# A nanobody against the helical surface of a Streptomyces monooxygenase

This site on antibiotic biosynthesis monooxygenase from Streptomyces mixes oily side chains with arginines, glutamates and glutamines, mostly on helices. A binder has to cover the nonpolar surface without leaving polar groups cut off from both water and partners. All structures and binding effects here are predictions from modelled interfaces, not measurements.

Target sequence: MHAVIGVWSMDESRHEEQMRTLRGRIVPEVSALPGLAAAYCAHDPETGKYHTTVVFADESSAAGFKQYLEGQSQAAAQAGVTADTLALAEVVAATAPEGEQQS

Starting nanobody: QVQLVESGGGLVQPGGSLRLSCAASGFTDNGPDMGWFRQDPGKEREFVAALYPYLGSTAYADSVKGRFTISRDNAKNTLYLQMNNPKPEDTAVYYCARLGFLFDEDDPSKPPYWGQGTQVTVSS

Modelled complex:
Amino acid sequence: MHAVIGVWSMDESRHEEQMRTLRGRIVPEVSALPGLAAAYCAHDPETGKYHTTVVFADESSAAGFKQYLEGQSQAAAQAGVTADTLALAEVVAATAPEGEQQS
Amino acid sequence: QVQLVESGGGLVQPGGSLRLSCAASGFTDNGPDMGWFRQDPGKEREFVAALYPYLGSTAYADSVKGRFTISRDNAKNTLYLQMNNPKPEDTAVYYCARLGFLFDEDDPSKPPYWGQGTQVTVSS
């Protein structure tokens, strides 16, 4: 498994608009991506930054998603969204989430 | 730098067809998120269609759904809007836009890059 891990700065004046799109479109569409295992977008209230972890079953899917995010950088910057860091990482350990088990 | 140039506008009869083109340059990746908007004189721009190539989805305003089709030629980096069965209320200036990260179709107020627009007139 491989993860795309990001730290993002976002214009807080657009927070509600951008969260609406994230929850309403991006999350459902990302959930449908082939090889997606898990995804989290968390807000740090101390720094105001957002932390993302998007995990795929294979490296090529994770690399493709990272490349997609890199291609968004010009449009994101104009919308007040900047990736401070964006990394492709191998998952070396994890817990077994209950939601991923076949019932 | 980033440039968006629309073409293909003109006069079309109701029930006919017209295809708009948008040549895009200066983007750093293949397959940017793109959209079409339109504006009547004295009104705000309204959303028409969006294409999200990586996520594999499209979106359309209810007023054009089933009649207009957004598409892209990756080799030419060109966005299209196929306008089938146009109606007089589709008369407007049509704009191509690069969509922002986390773009909201329900509040289409600020794509970061716009073209100059192309006029479409549907005769009565």

Numbering is sequential along each chain, not by an antibody scheme. The nanobody meets the target through three loops, CDR1, CDR2 and CDR3. Each trial is compared with the parent sequence, meaning the best design so far, and changes carry forward only where stated.

## CDR2 and the surface around target Leu33

Trial 1. What happens when the binder changes tyrosine 52 to tryptophan, leucine 55 to alanine and tyrosine 113 to arginine?

Prediction: Computed binding goes down. In the parent sequence, Tyr52 rests against target Arg25, Leu55 against target Glu29 and Leu33, and Tyr113 against target Gln78. The variant cannot be placed reliably, so its contacts are unknown and no single change can be blamed.

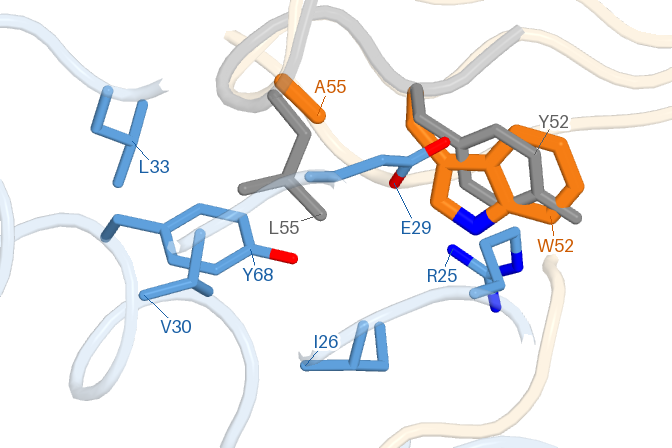
Leucine 55 to alanine and tyrosine 52 to tryptophan, overlaid on the earlier pose, with old side chains gray, new ones orange and target residues including Arg25, Glu29 and Leu33 blue. Each close-up shows one of several predicted models, with close polar atoms joined by dashes; the discussion ignores those that don't recur across predictions.

Trial 2. What does leucine 55 to phenylalanine do?

Prediction: It is predicted to strengthen binding, and Phe55 joins the parent sequence. The ring keeps leucine's contacts with target Glu29 and Leu33 and also reaches Val30 and Tyr68. Its broader face probably covers this largely nonpolar patch more fully.

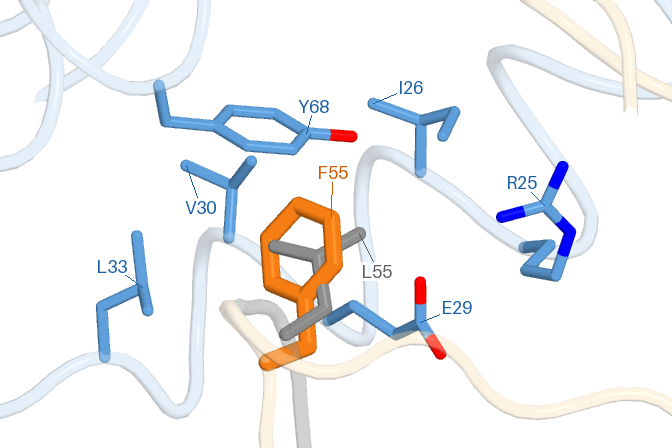
Leucine 55 to phenylalanine, with target Glu29, Val30, Leu33 and Tyr68.

## The nonpolar contacts of CDR2 and CDR3

Trial 3. How do aspartate 29 to phenylalanine, tyrosine 54 to phenylalanine and phenylalanine 101 to leucine fare together?

Prediction: The variant scores about level with the parent sequence, which stays. Position 29 gives up target Gly71. Phe54 keeps target Leu33, Phe65 and Tyr68 and adds Gly64, suggesting that the tyrosine hydroxyl is dispensable. Leu101 retains target Gln72 and Ala76 but trades Val81 for Trp8. Gains and losses may be cancelling.

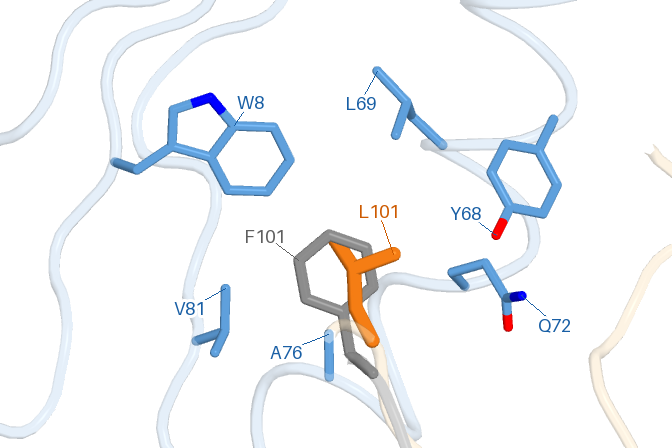
Phenylalanine 101 to leucine, with target Trp8, Gln72, Ala76 and Val81.

Trial 4. What follows from tyrosine 54 to leucine, leucine 102 to methionine and lysine 110 to glutamine?

Prediction: The set is expected to reduce affinity. Leu54 no longer reaches target Leu33. Met102 adds target Leu22 but loses the backbone hydrogen bond to Thr21. Gln110 grazes target Arg14, whereas lysine has no steady partner. Either loss could contribute.

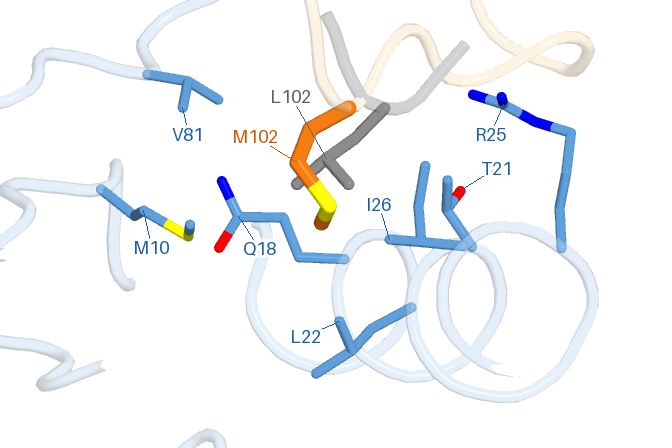
Leucine 102 to methionine, with target Gln18, Thr21, Leu22 and Ile26.

## Two binder aspartates

Trial 5. What is the effect of aspartate 33 to valine?

Prediction: Computed binding goes down sharply, and no dependable pose emerges. Asp33 only brushes target Tyr68 and Gln72, so its contacts do not explain a loss this large.

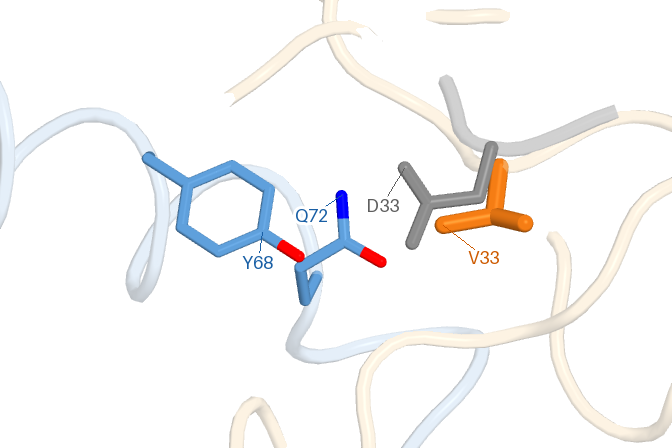
Aspartate 33 to valine, overlaid on the earlier pose, with target Tyr68 and Gln72.

Trial 6. How does aspartate 104 to glutamate compare?

Prediction: It scores below the parent sequence. Asp104 forms a salt bridge with target Arg20. The longer glutamate pairs with target Arg14 instead and lies near Glu17, which probably repels it. Keeping a charge does not ensure keeping its partner.

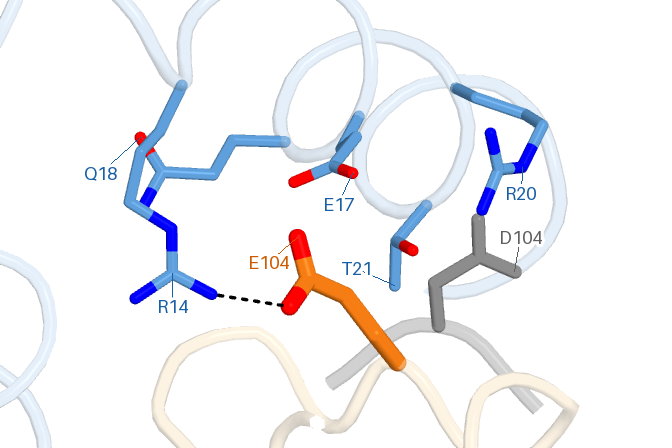
Aspartate 104 to glutamate, with target Arg14, Glu17 and Arg20.

## Along the target surface from Phe65 to Ala76

Trial 7. What does tyrosine 54 to valine do?

Prediction: It is predicted to weaken binding greatly. Tyr54 lies across target Leu33, Phe65 and Tyr68, while the variant has no reliable placement. Valine is nonpolar but probably too short to span that surface.

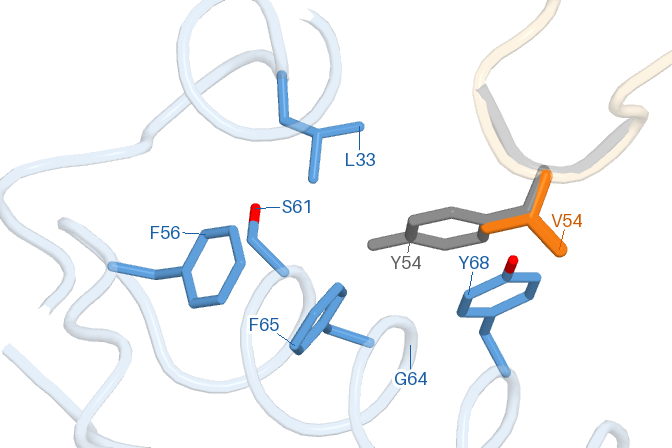
Tyrosine 54 to valine, with target Leu33, Phe65 and Tyr68.

Trial 8. What about arginine 98 to leucine?

Prediction: Computed binding is essentially unchanged, and the parent sequence stays. Arg98 only skims target Gly71, Gln72 and Ala75, and leucine makes no lasting contact, so there may be little to lose. Elsewhere, binder Thr28 gains hydrogen bonding to target Gln74, while binder Phe101 and Leu102 shed some packing.

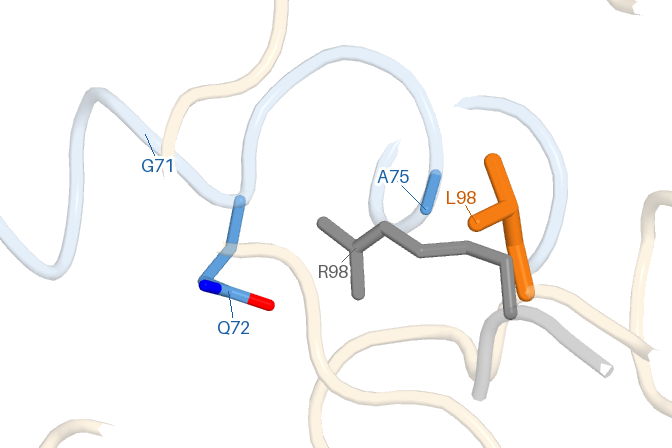
Arginine 98 to leucine, with target Gly71, Gln72 and Ala75.

Trial 9. What comes of tyrosine 54 to leucine, phenylalanine 55 to leucine and aspartate 107 to tyrosine?

Prediction: The variant scores far below the parent sequence, and its pose is uncertain. It removes a negative charge near target Glu17, but also both rings that cover target Leu33 and Tyr68. Lost aromatic packing would fit earlier trials, though the effects are not separated here.

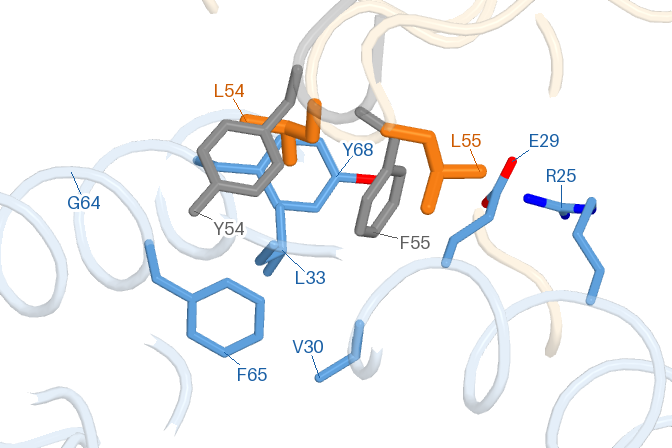
Tyrosine 54 to leucine and phenylalanine 55 to leucine, overlaid on the earlier pose, with target Val30, Leu33, Phe65 and Tyr68.

Trial 10. How do proline 32 to histidine, phenylalanine 55 to asparagine and phenylalanine 101 to valine fare?

Prediction: They are expected to reduce affinity greatly, with no trustworthy pose. Pro32 has no steady target contact, but Phe55 covers the patch around target Val30, and Phe101 meets target Gln72, Ala76 and Val81. Smaller side chains may leave both areas poorly filled, and replacing proline may reshape CDR1.

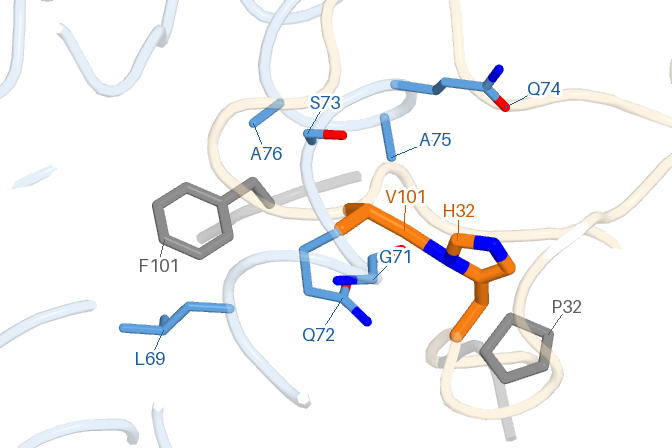
Phenylalanine 101 to valine and proline 32 to histidine, overlaid on the earlier pose, with target Gly71, Gln72 and Ala76.

Trial 11. What happens with tyrosine 54 to glycine?

Prediction: Computed binding goes down steeply, and the binder finds no convincing position. Glycine has no side chain to lay against target Leu33, Phe65 and Tyr68, and it may also loosen the loop.

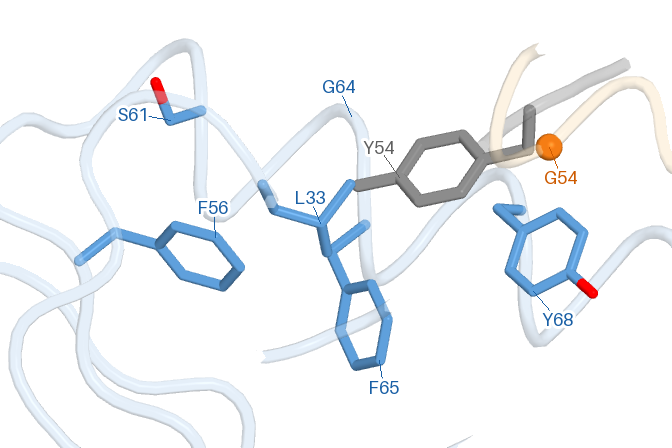
Tyrosine 54 to glycine, with target Leu33, Phe65 and Tyr68.

Trial 12. What if tyrosine 54 to glycine comes with aspartate 29 to phenylalanine and phenylalanine 101 to leucine?

Prediction: The combination is predicted to weaken binding. Gly54 makes only glancing contact with target Leu33 and Tyr68, Phe29 loses target Gly71, and Leu101 again swaps target Val81 for Trp8. Trial 3 differs only in having Phe54 and holds level, which points to the value of that ring. New hydrogen bonds from binder Gly31 and Arg98 may explain why the loss is milder than with glycine alone.

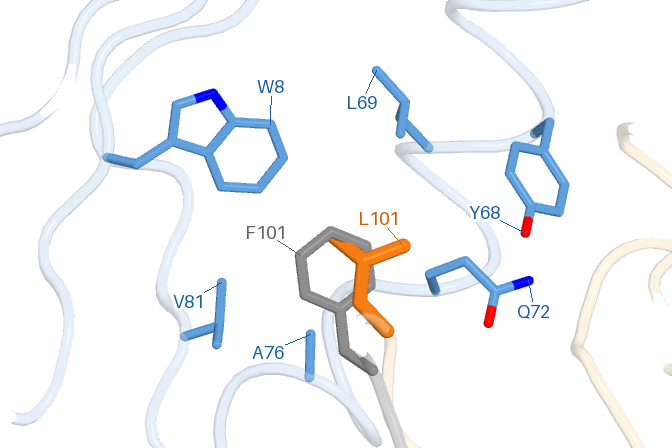
Phenylalanine 101 to leucine, with target Trp8, Gln72, Ala76 and Val81.

## Small residues facing target Glu29 and Ala75

Trial 13. What does serine 57 to glycine do?

Prediction: It scores far below the parent sequence. Ser57 hydrogen bonds to target Glu29, and the variant cannot be positioned with confidence. The missing hydroxyl, a more flexible CDR2, or both could be responsible.

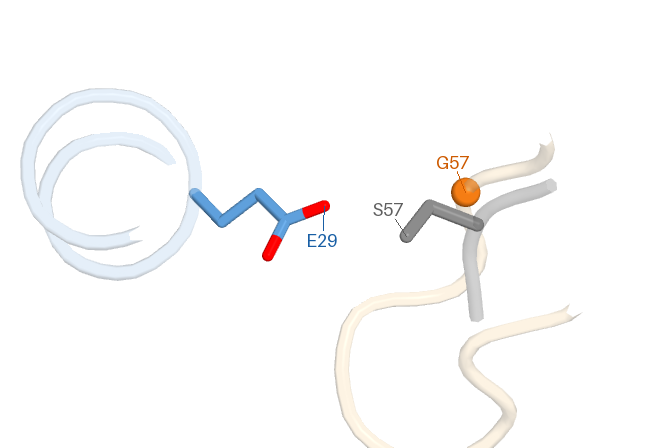
Serine 57 to glycine, with target Glu29.

Trial 14. What follows from glycine 31 to threonine, glycine 100 to alanine and lysine 110 to glycine?

Prediction: Computed binding goes up, and all three changes enter the parent sequence. Ala100 settles against target Ala75, which glycine only grazes. Thr31 gains a light touch on target Tyr68, and position 110 still has no steady partner. Binder Asp33 gains a hydrogen bond to target Gln72, Phe101 leaves target Ala76 and Val81 for Ile26, and Leu102 loses packing with target Thr21. Replacing the two glycines may improve the fit or steady the loops, but no change is tested alone.

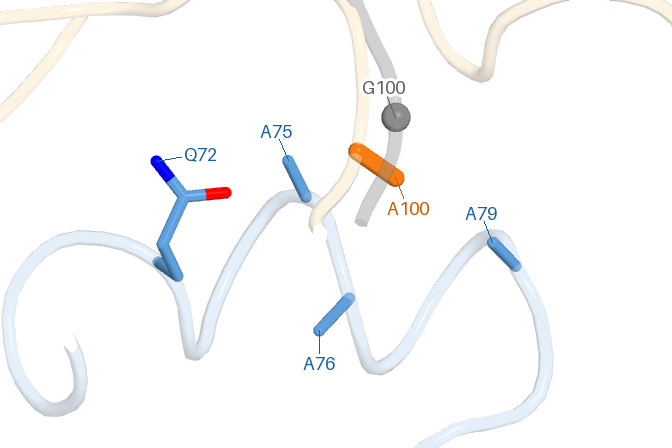
Glycine 100 to alanine, with target Gln72, Ala75, Ala76 and Ala79.

## The aromatic center and its rim

Trial 15. How do tyrosine 52 to tryptophan, phenylalanine 55 to leucine and phenylalanine 101 to tyrosine fare?

Prediction: They are expected to reduce affinity greatly. Trp52 still lies against target Arg25 but lacks tyrosine's hydrogen bond to it, and Leu55 loses target Val30. Tyr101 exchanges target Ile26 and Tyr68 for Trp8 and Ala76, adding a backbone hydrogen bond to Arg25. Binder Ala100 also loses its packing with target Ala75. Of these changes, only leucine at 55 has been compared separately, in trial 2.

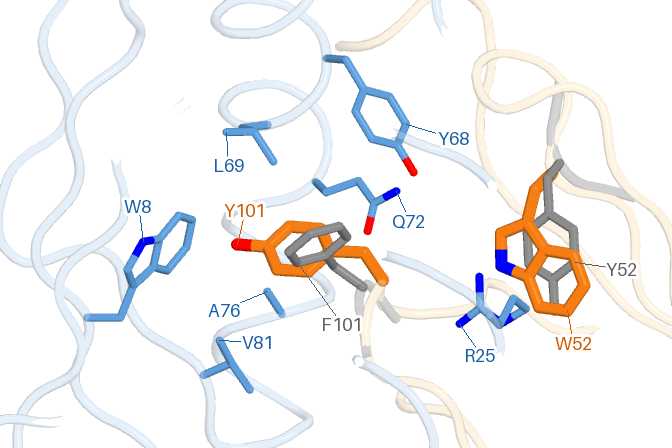
Phenylalanine 101 to tyrosine and tyrosine 52 to tryptophan, with target Trp8, Arg25, Tyr68 and Gln72.

Trial 16. What does aspartate 29 to phenylalanine do alone?

Prediction: It is predicted to weaken binding. Asp29 rests on target Gly71, while the ring finds no stable partner, and binder Asp33 and Phe101 lose their hydrogen bonds to target Gln72. The cost may be indirect and depend on context, since trial 3 includes this change without a net loss.

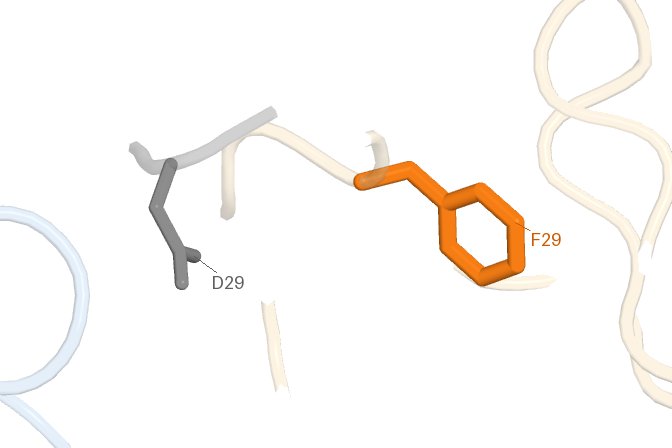
Aspartate 29 to phenylalanine, with the old binder overlaid on the new pose and no target residue near enough to draw.

Trial 17. What comes of aspartate 33 to asparagine, tyrosine 54 to aspartate and phenylalanine 101 to glutamine?

Prediction: Computed binding goes down by a wide margin, leaving no credible pose. All three original residues touch target Tyr68, and Asp33 hydrogen bonds to it and to Gln72. Polar replacements for the rings probably suit target Ile26, Leu33, Phe65 and Leu69 poorly, though each change's share is unknown.

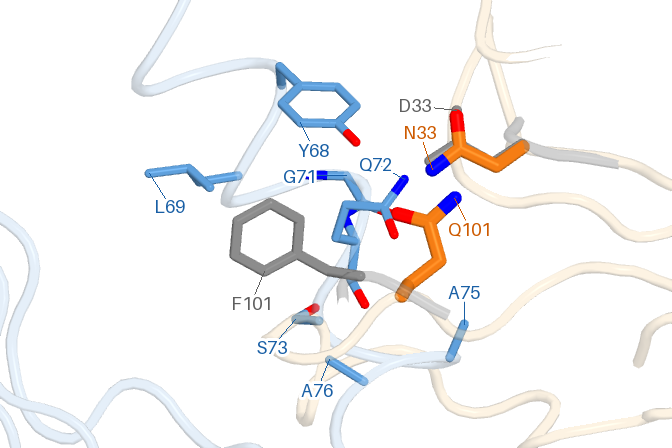
Phenylalanine 101 to glutamine and aspartate 33 to asparagine, overlaid on the earlier pose, with target Tyr68, Leu69 and Gln72.

Trial 18. What is the effect of proline 108 to threonine?

Prediction: The variant scores below the parent sequence. Pro108 just brushes target Glu17, and threonine holds no contact. Farther away, binder Asp33 and Tyr52 lose hydrogen bonds to target Gln72 and Arg25, respectively, although other contacts form. Proline's rigidity may help organize CDR3.

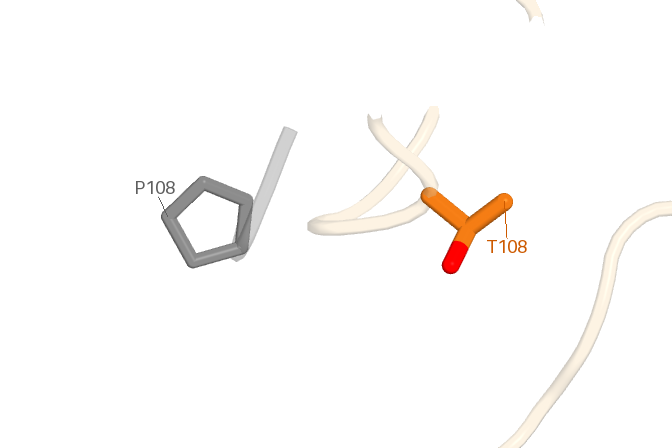
Proline 108 to threonine, with the old binder overlaid on the new pose and no target residue near enough to draw.

## The whole interface

The best design comes from trial 14: QVQLVESGGGLVQPGGSLRLSCAASGFTDNTPDMGWFRQDPGKEREFVAALYPYFGSTAYADSVKGRFTISRDNAKNTLYLQMNNPKPEDTAVYYCARLAFLFDEDDPSGPPYWGQGTQVTVSS

It carries glycine 31 to threonine, leucine 55 to phenylalanine, glycine 100 to alanine and lysine 110 to glycine. Its predicted binding is far stronger than the starting nanobody's, with moderate confidence in the modelled interface.

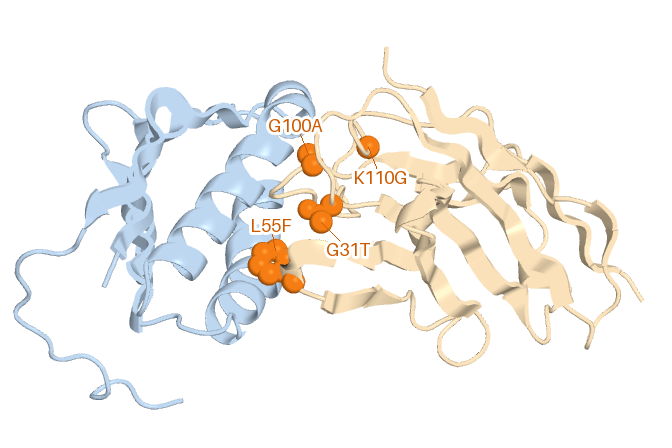
The final complex, with the target pale blue, the binder pale orange and side chains that differ from the start as orange spheres.

The predictions favor aromatic rings at binder positions 54 and 55, covering target Val30, Leu33, Phe65 and Tyr68. In CDR3, the favored design sets Phe101 against target Ile26, Tyr68 and Leu69, Leu102 against target Met10, Leu22 and Val81, and a small Ala100 against target Ala75. Nonpolar side chains appear to suit these three positions, although none is changed in isolation.

Around this packing, the predictions favor short polar side chains: Ser57 for target Glu29, Asp33 for target Tyr68 and Gln72, and Asp104 for target Arg20. They also favor keeping binder Asp29 and Pro108, while Arg98 appears more tolerant. They argue against shrinking the CDR2 rings, stripping the polar groups from positions 33 and 57, lengthening the acid at 104, or placing a ring at 29, where it finds nothing to cover.